The target was a PD(D/E)XK endonuclease domain-containing protein from Thermoleophilia, possibly just one domain of it. The site was a stretch of strands and loops beside a helix, rich in arginine and lysine and dotted with small nonpolar patches.

The target's sequence: MPDSKLRLGKPKLSEHPVDIGLRTEAAILSELVRRGYSLLLPFGVNQRYDLVFDLGGEFMRAQCKTGRLRRGSVVFRTASVQSNTRGSRCHGYRGDADVFLVYCPETDVVYVVPVAESPKGHMMLRVDRTANGQSERIRWASDYELPA

The starting design, a 68-residue minibinder with two helices joined by a long acidic loop: NAEELEAELEALYYRYMRILNKLFPDDDDDGYYYEEEDLSEEEKDALFDEATDLQRRIADIEAALAAQ

This is the structural model for those sequences.
């Protein structure tokens, strides 16, 4: 009888954009399910939102984003480019999604950010409280965490 | 003058979106494919600084145009 022992190789995390996005969506779905949110996933539709969930008694269209922690802030993208007709423009998500669900791998936290509160292009959520930030309106990452 | 501001705005948006495509490669609805080069952490920090500066400059120009 052969001596059989399962050997699990250590996979290397892919940095291809598709794999990054897959890990982000998986983290967000897991967190929403663990917290008991109701979820609806689009079927066969290429919409500018990735899922729908129940937040505070309303269904919310959510766009999933990968955030990165850079020098004390979670940074994520809030617009795409549709530059084929009117020059370069930010194409935001107003009208297409209600919130961003932002997963930051470095903090391992999912944030909920209303699309209406987002600036054009990218957004920063401050985590590091040791930096200054007087005179500027600071968006603290802790204010955007999913409710406990 | 408005014509000069509009021209500057267009150039800034073009550069800004290119930087965002490099920093957020998993956002693929942008429609453009760039070479996949590994960026050092220092290069990423510099690009984020430039992106933040561009965002502020764009907002300033848009405010100036709206005031006209």

All structures and binding changes here came from computer prediction, and none was measured. Each trial edited the parent, meaning the best design up to that point.

Trial 1 was D26G+D29I+E62P. Binder D26 had touched target P17 and I20 and hydrogen-bonded to T66. Binder D29 had a salt bridge to target R48 and hydrogen bonds to S80 and Y93, while binder E62 paired with target K120. Predicted binding was sharply reduced, and the model could not place the binder reliably. Isoleucine in a polar site or proline in a helix could have been responsible.

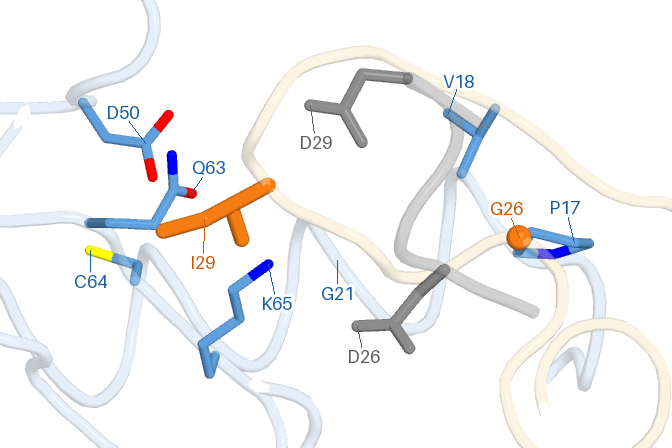
D29I and D26G laid onto the parent's pose near target P17, Q63 and K65, with old side chains gray, new ones orange and target residues blue. Here and below, any dashes link polar atoms that lie close in one sampled model; some don't hold up in repeat predictions, and the text doesn't count them.

In trial 2, D29G+K44E+T52E, binder D29 was replaced along with K44, which had leaned on target R70, and T52, which had hydrogen-bonded to target H122. Predicted binding was essentially unchanged. G29 only grazed the target, but E44 formed a salt bridge with R70, and E52 kept the H122 bond while reaching target M124. Binder E41 lost its hold on R70, so gains and losses may have canceled.

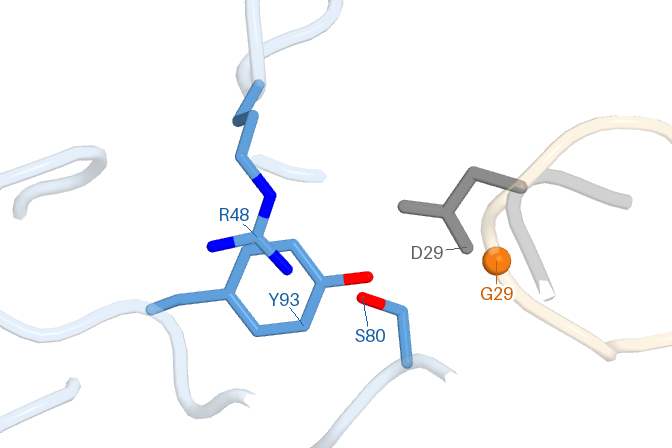
D29G beside target R48, S80 and Y93.

Trial 3, D26G+D30N, removed two loop charges: binder D26, by target P17, I20 and T66, and binder D30, which had paired with target R77. The pair left predicted binding about where it was. G26 made only faint contact and N30 hydrogen-bonded to R77, suggesting that neither charge was essential.

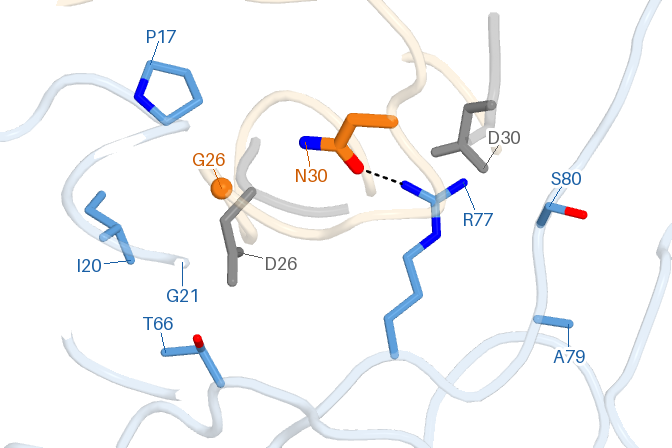
D26G and D30N near target P17, I20, T66 and R77.

Trial 4 tried L20R+K44V+F48Y. Binder L20 had nestled against target R77, G121 and H122, while binder K44 and F48 both met target R70, with F48 also covering V75. A large reduction in predicted binding followed, with no dependable pose. Arginine at position 20 was a plausible cause, since it would put a positive charge beside target R77.

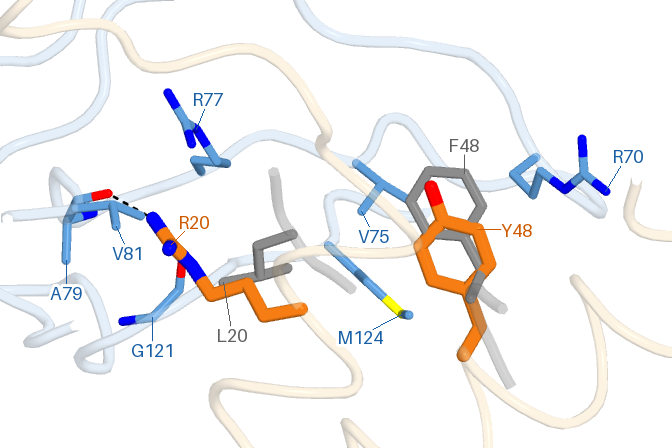
L20R and F48Y with target R70, V75, R77 and G121.

Trial 5 combined M17Q+N21D+E36H. Binder M17 had rested on target V81 and C90, binder N21 had hydrogen-bonded to target R77, and binder E36 had only skimmed the surface. Predicted binding fell steeply, and the binder's placement became uncertain. Polar glutamine may have suited the V81 and C90 patch poorly, though it was not tested alone.

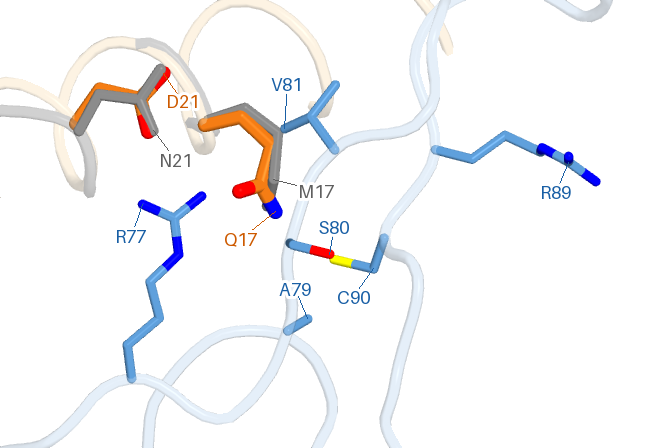
M17Q and N21D laid onto the parent's pose near target R77, V81 and C90.

Trial 6 was Y16N+M17N+E62R. Binder Y16 had lain against target G121 and H122, hydrogen-bonding to H122's backbone and side chain. Binder M17 had covered target V81 and C90, and binder E62 had paired with target K120. The result was greatly reduced predicted binding. N16 hardly reached G121, N17 brought a polar group to the nonpolar patch, and R62 faced the like-charged K120. Any of these could have contributed.

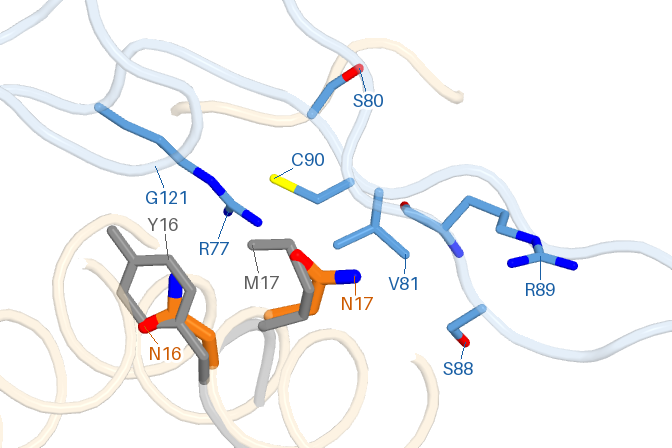
M17N and Y16N near target V81, C90 and G121.

In trial 7, Y14F+L20V+D26K, binder Y14 had no lasting contact to lose. Binder L20 had touched target R77, G121 and H122, and binder D26 had met target P17, I20 and T66. Predicted binding was much reduced, and the binder docked differently. V20 touched only H122, while F14 and K26 found no stable partner. Valine may have been too short, or lysine unwelcome near this basic surface.

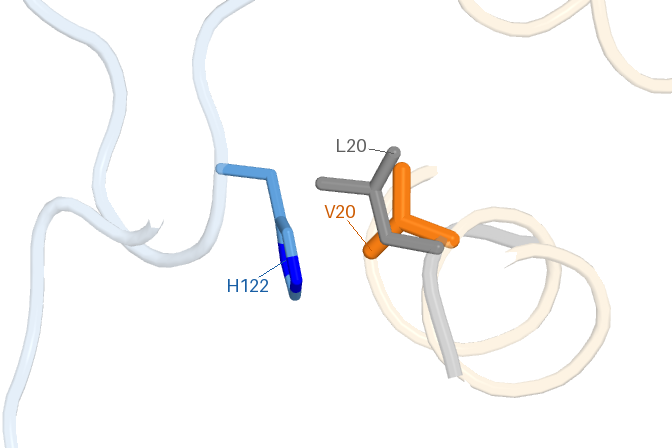
L20V beside target H122, with the old binder laid onto the new pose.

Trial 8, L20F+Q55R, changed two binder residues around target H122. L20 had sat between it and target R77, and Q55 had hydrogen-bonded to the backbone of target K120 and H122. Predicted binding dropped a long way. F20 no longer touched target G121, R55 lost the K120 bond, and binder T52 lost its bond to H122. The larger side chains probably disturbed a close fit.

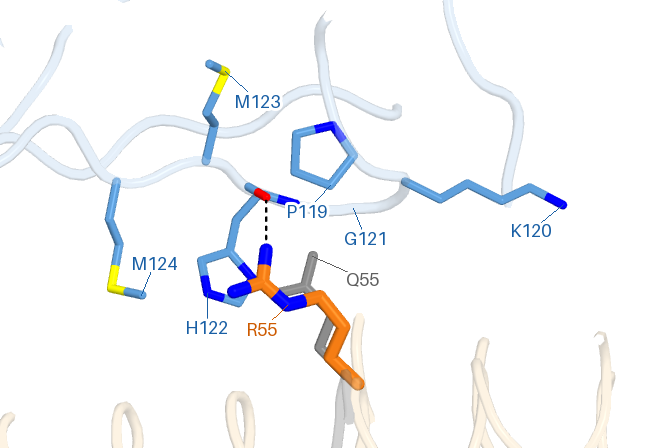
Q55R beside target K120, G121 and H122.

Trial 9 made E10Q+N21D. Binder E10 had brushed target G87 and S88, and binder N21 had hydrogen-bonded to target R77. There was no real change in predicted binding. Q10 stayed peripheral, and D21 formed a salt bridge with R77. That made N21D a less likely explanation for trial 5.

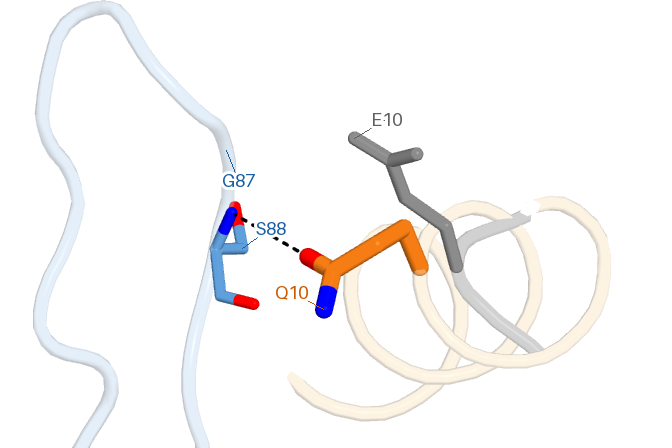
E10Q near target G87 and S88.

Trial 10 was F48Y+T52D, both in the binder's second helix. F48 had lain over target R70 and V75, and T52 had hydrogen-bonded to target H122. Predicted binding improved, and this variant became the parent. Y48 and D52 kept those contacts, while target R70 exchanged binder E41 and K44 for a salt bridge with binder D49. Extra negative charge near R70 may have helped, but the edits were not separated, and glutamate at 52 had brought no net gain in trial 2.

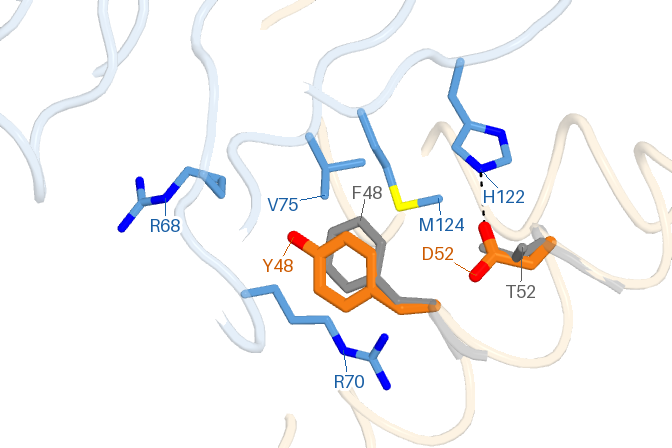
F48Y and T52D with target R70, V75 and H122.

Trial 11 added D29A+Q55S to this parent. Binder D29 had engaged target R48 and Y93, and binder Q55 had bonded to the backbone of target K120 and H122. Predicted binding was reduced. A29 made no lasting contact, S55 scarcely reached H122, and binder E62 lost its salt bridge to K120. Since D29G had been tolerated in trial 2, shortening Q55 seemed the likelier cause.

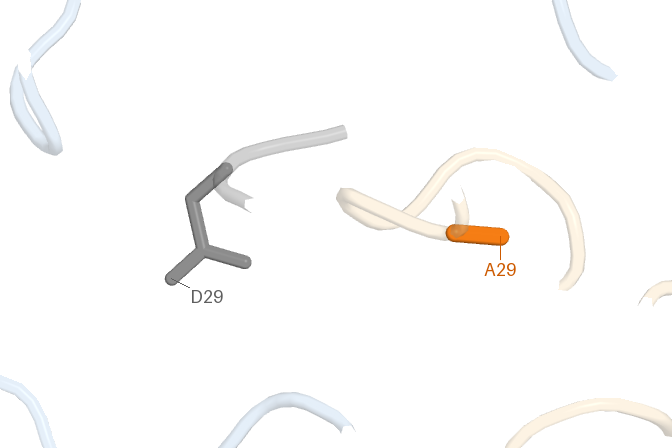
D29A with the old binder laid onto the new pose and no target residue close enough to draw.

Trial 12 tried N21G+F24W+D45E. Binder N21 had bonded to target R77, binder F24 had fitted against target R68, V75, F76 and R77, and binder D45 had paired with target R71. This set reduced predicted binding and shifted the pose. E45 kept its salt bridge, but G21 lost the hydrogen bond, and W24 gave up R68 and F76 while reaching target H122. Tryptophan may have been too bulky, or glycine may have loosened the helix.

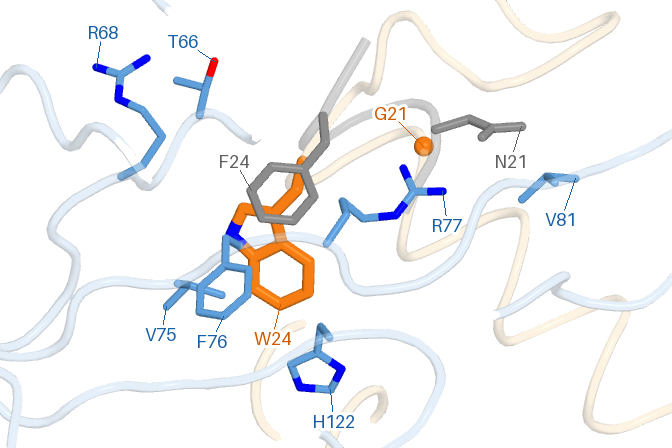
F24W and N21G near target V75, F76, R77 and H122.

Trial 13 was Y33Q+E36M+Q55A. Binder Y33 had touched target H16, P17 and V18, binder E36 had no regular partner, and binder Q55 had held the backbone of target K120 and H122. Predicted binding came out lower. M36 picked up target E15, but Q33 lost its contacts and A55 could not make glutamine's hydrogen bonds. This again suggested a role for Q55, although losing Y33 may also have mattered.

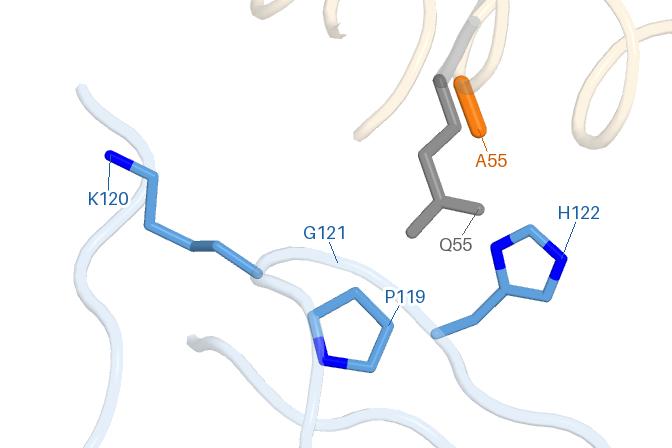
Q55A beside target K120, G121 and H122.

In trial 14, Y14H+Y16W, binder Y14 had been just within reach of target S88, while binder Y16 had covered target G121 and bonded to H122. The swaps reduced predicted binding. H14 remained marginal. W16 extended to target K120 but lost the bond to H122's backbone, which suggested that tyrosine's hydroxyl was worth more than a larger ring.

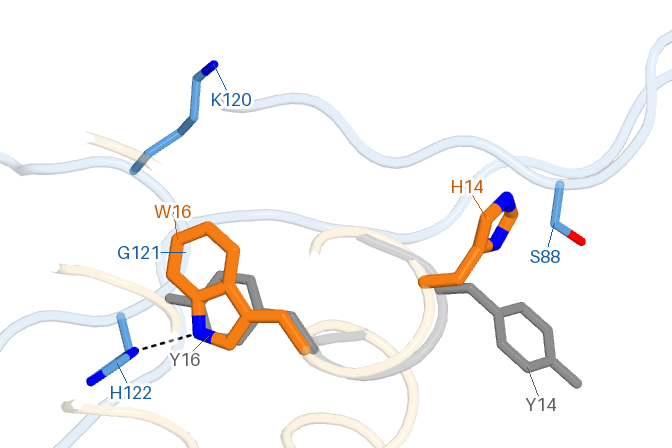
Y16W and Y14H near target S88, K120, G121 and H122.

Trial 15, E10S+N21S, replaced binder E10, which had touched target G87, and binder N21, a hydrogen-bond partner of target R77. Predicted binding held roughly steady. S10 made only glancing contacts and S21 kept the R77 bond, so several small polar residues appeared able to serve at position 21.

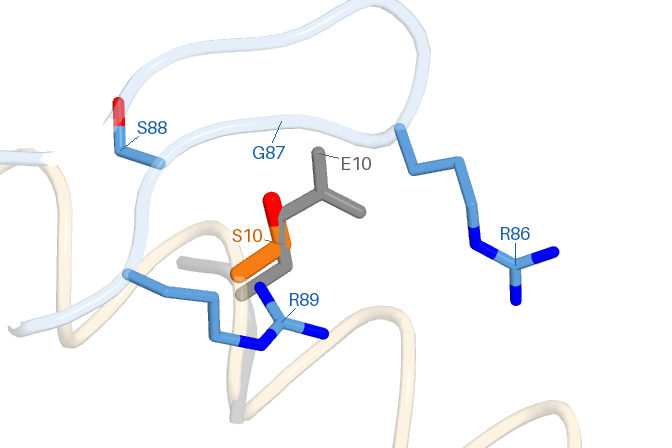
E10S near target R86, G87, S88 and R89.

Trial 16 was Y13E+D26G+D30N. Binder Y13 had rested on target R89 and C90, binder D26 had met target P17, I20, G21 and T66, and binder D30 had only grazed target V81. Predicted binding was improved, and all three edits were kept. E13 formed salt bridges with target R89 and K120 while still touching C90, whereas G26 and N30 made little contact. The loop pair had been neutral on the earlier parent in trial 3, so Y13E probably supplied the gain.

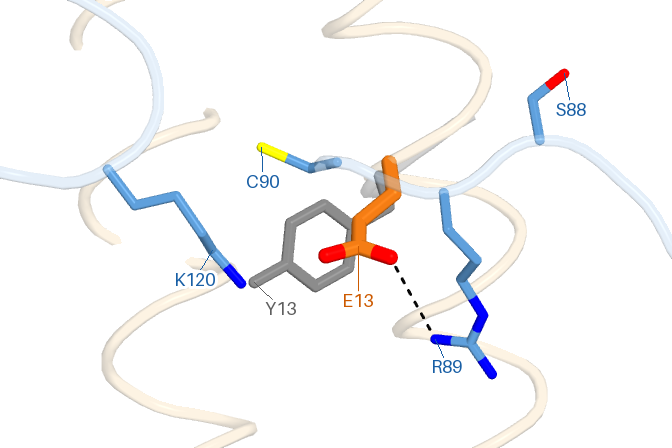
Y13E with target R89, C90 and K120.

That variant was the best overall. It carried Y13E+D26G+D30N+F48Y+T52D, with a confidently modelled interface and better predicted binding than the start.

Its sequence: NAEELEAELEALEYRYMRILNKLFPGDDDNGYYYEEEDLSEEEKDALYDEADDLQRRIADIEAALAAQ

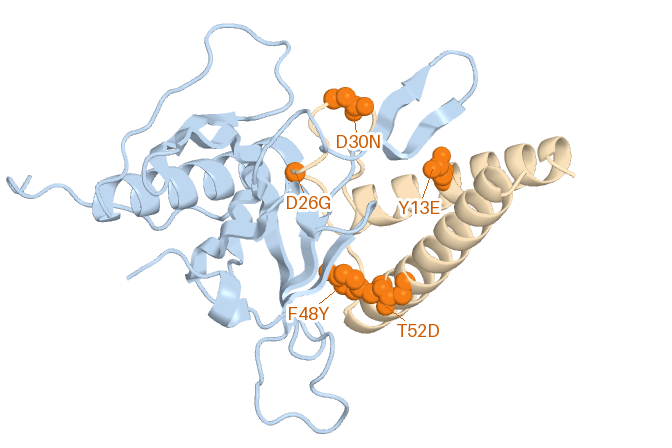
The final complex, with the target pale blue, the binder pale orange and side chains that differ from the start as orange spheres.

The predictions favored a snug core ringed by acidic side chains. In the core, binder Y16 and Q55 hydrogen-bonded to the backbone of the target's K120 to H122 segment, work suited to a tyrosine hydroxyl and a long amide. Binder M17 gave target V81 and C90 a nonpolar partner, binder L20 fitted between target R77 and H122, and binder F24 and Y48 set aromatic rings against target V75. Every variant that changed position 16, 17, 20, 24 or 55 had reduced predicted binding, although always alongside other edits.

Around that core, the favored design matched binder E13 with target R89 and K120, and binder E62 with K120. Binder D45, D49 and D52 served target R70 and R71, and binder D29 met target R48, though it appeared replaceable. Position 21 accepted small polar partners for target R77, position 10 was permissive, and the charges at 26 and 30 were dispensable. The predictions argued against resizing the core side chains, making position 17 polar, putting proline into the second helix, or pointing lysine or arginine at this already positive surface.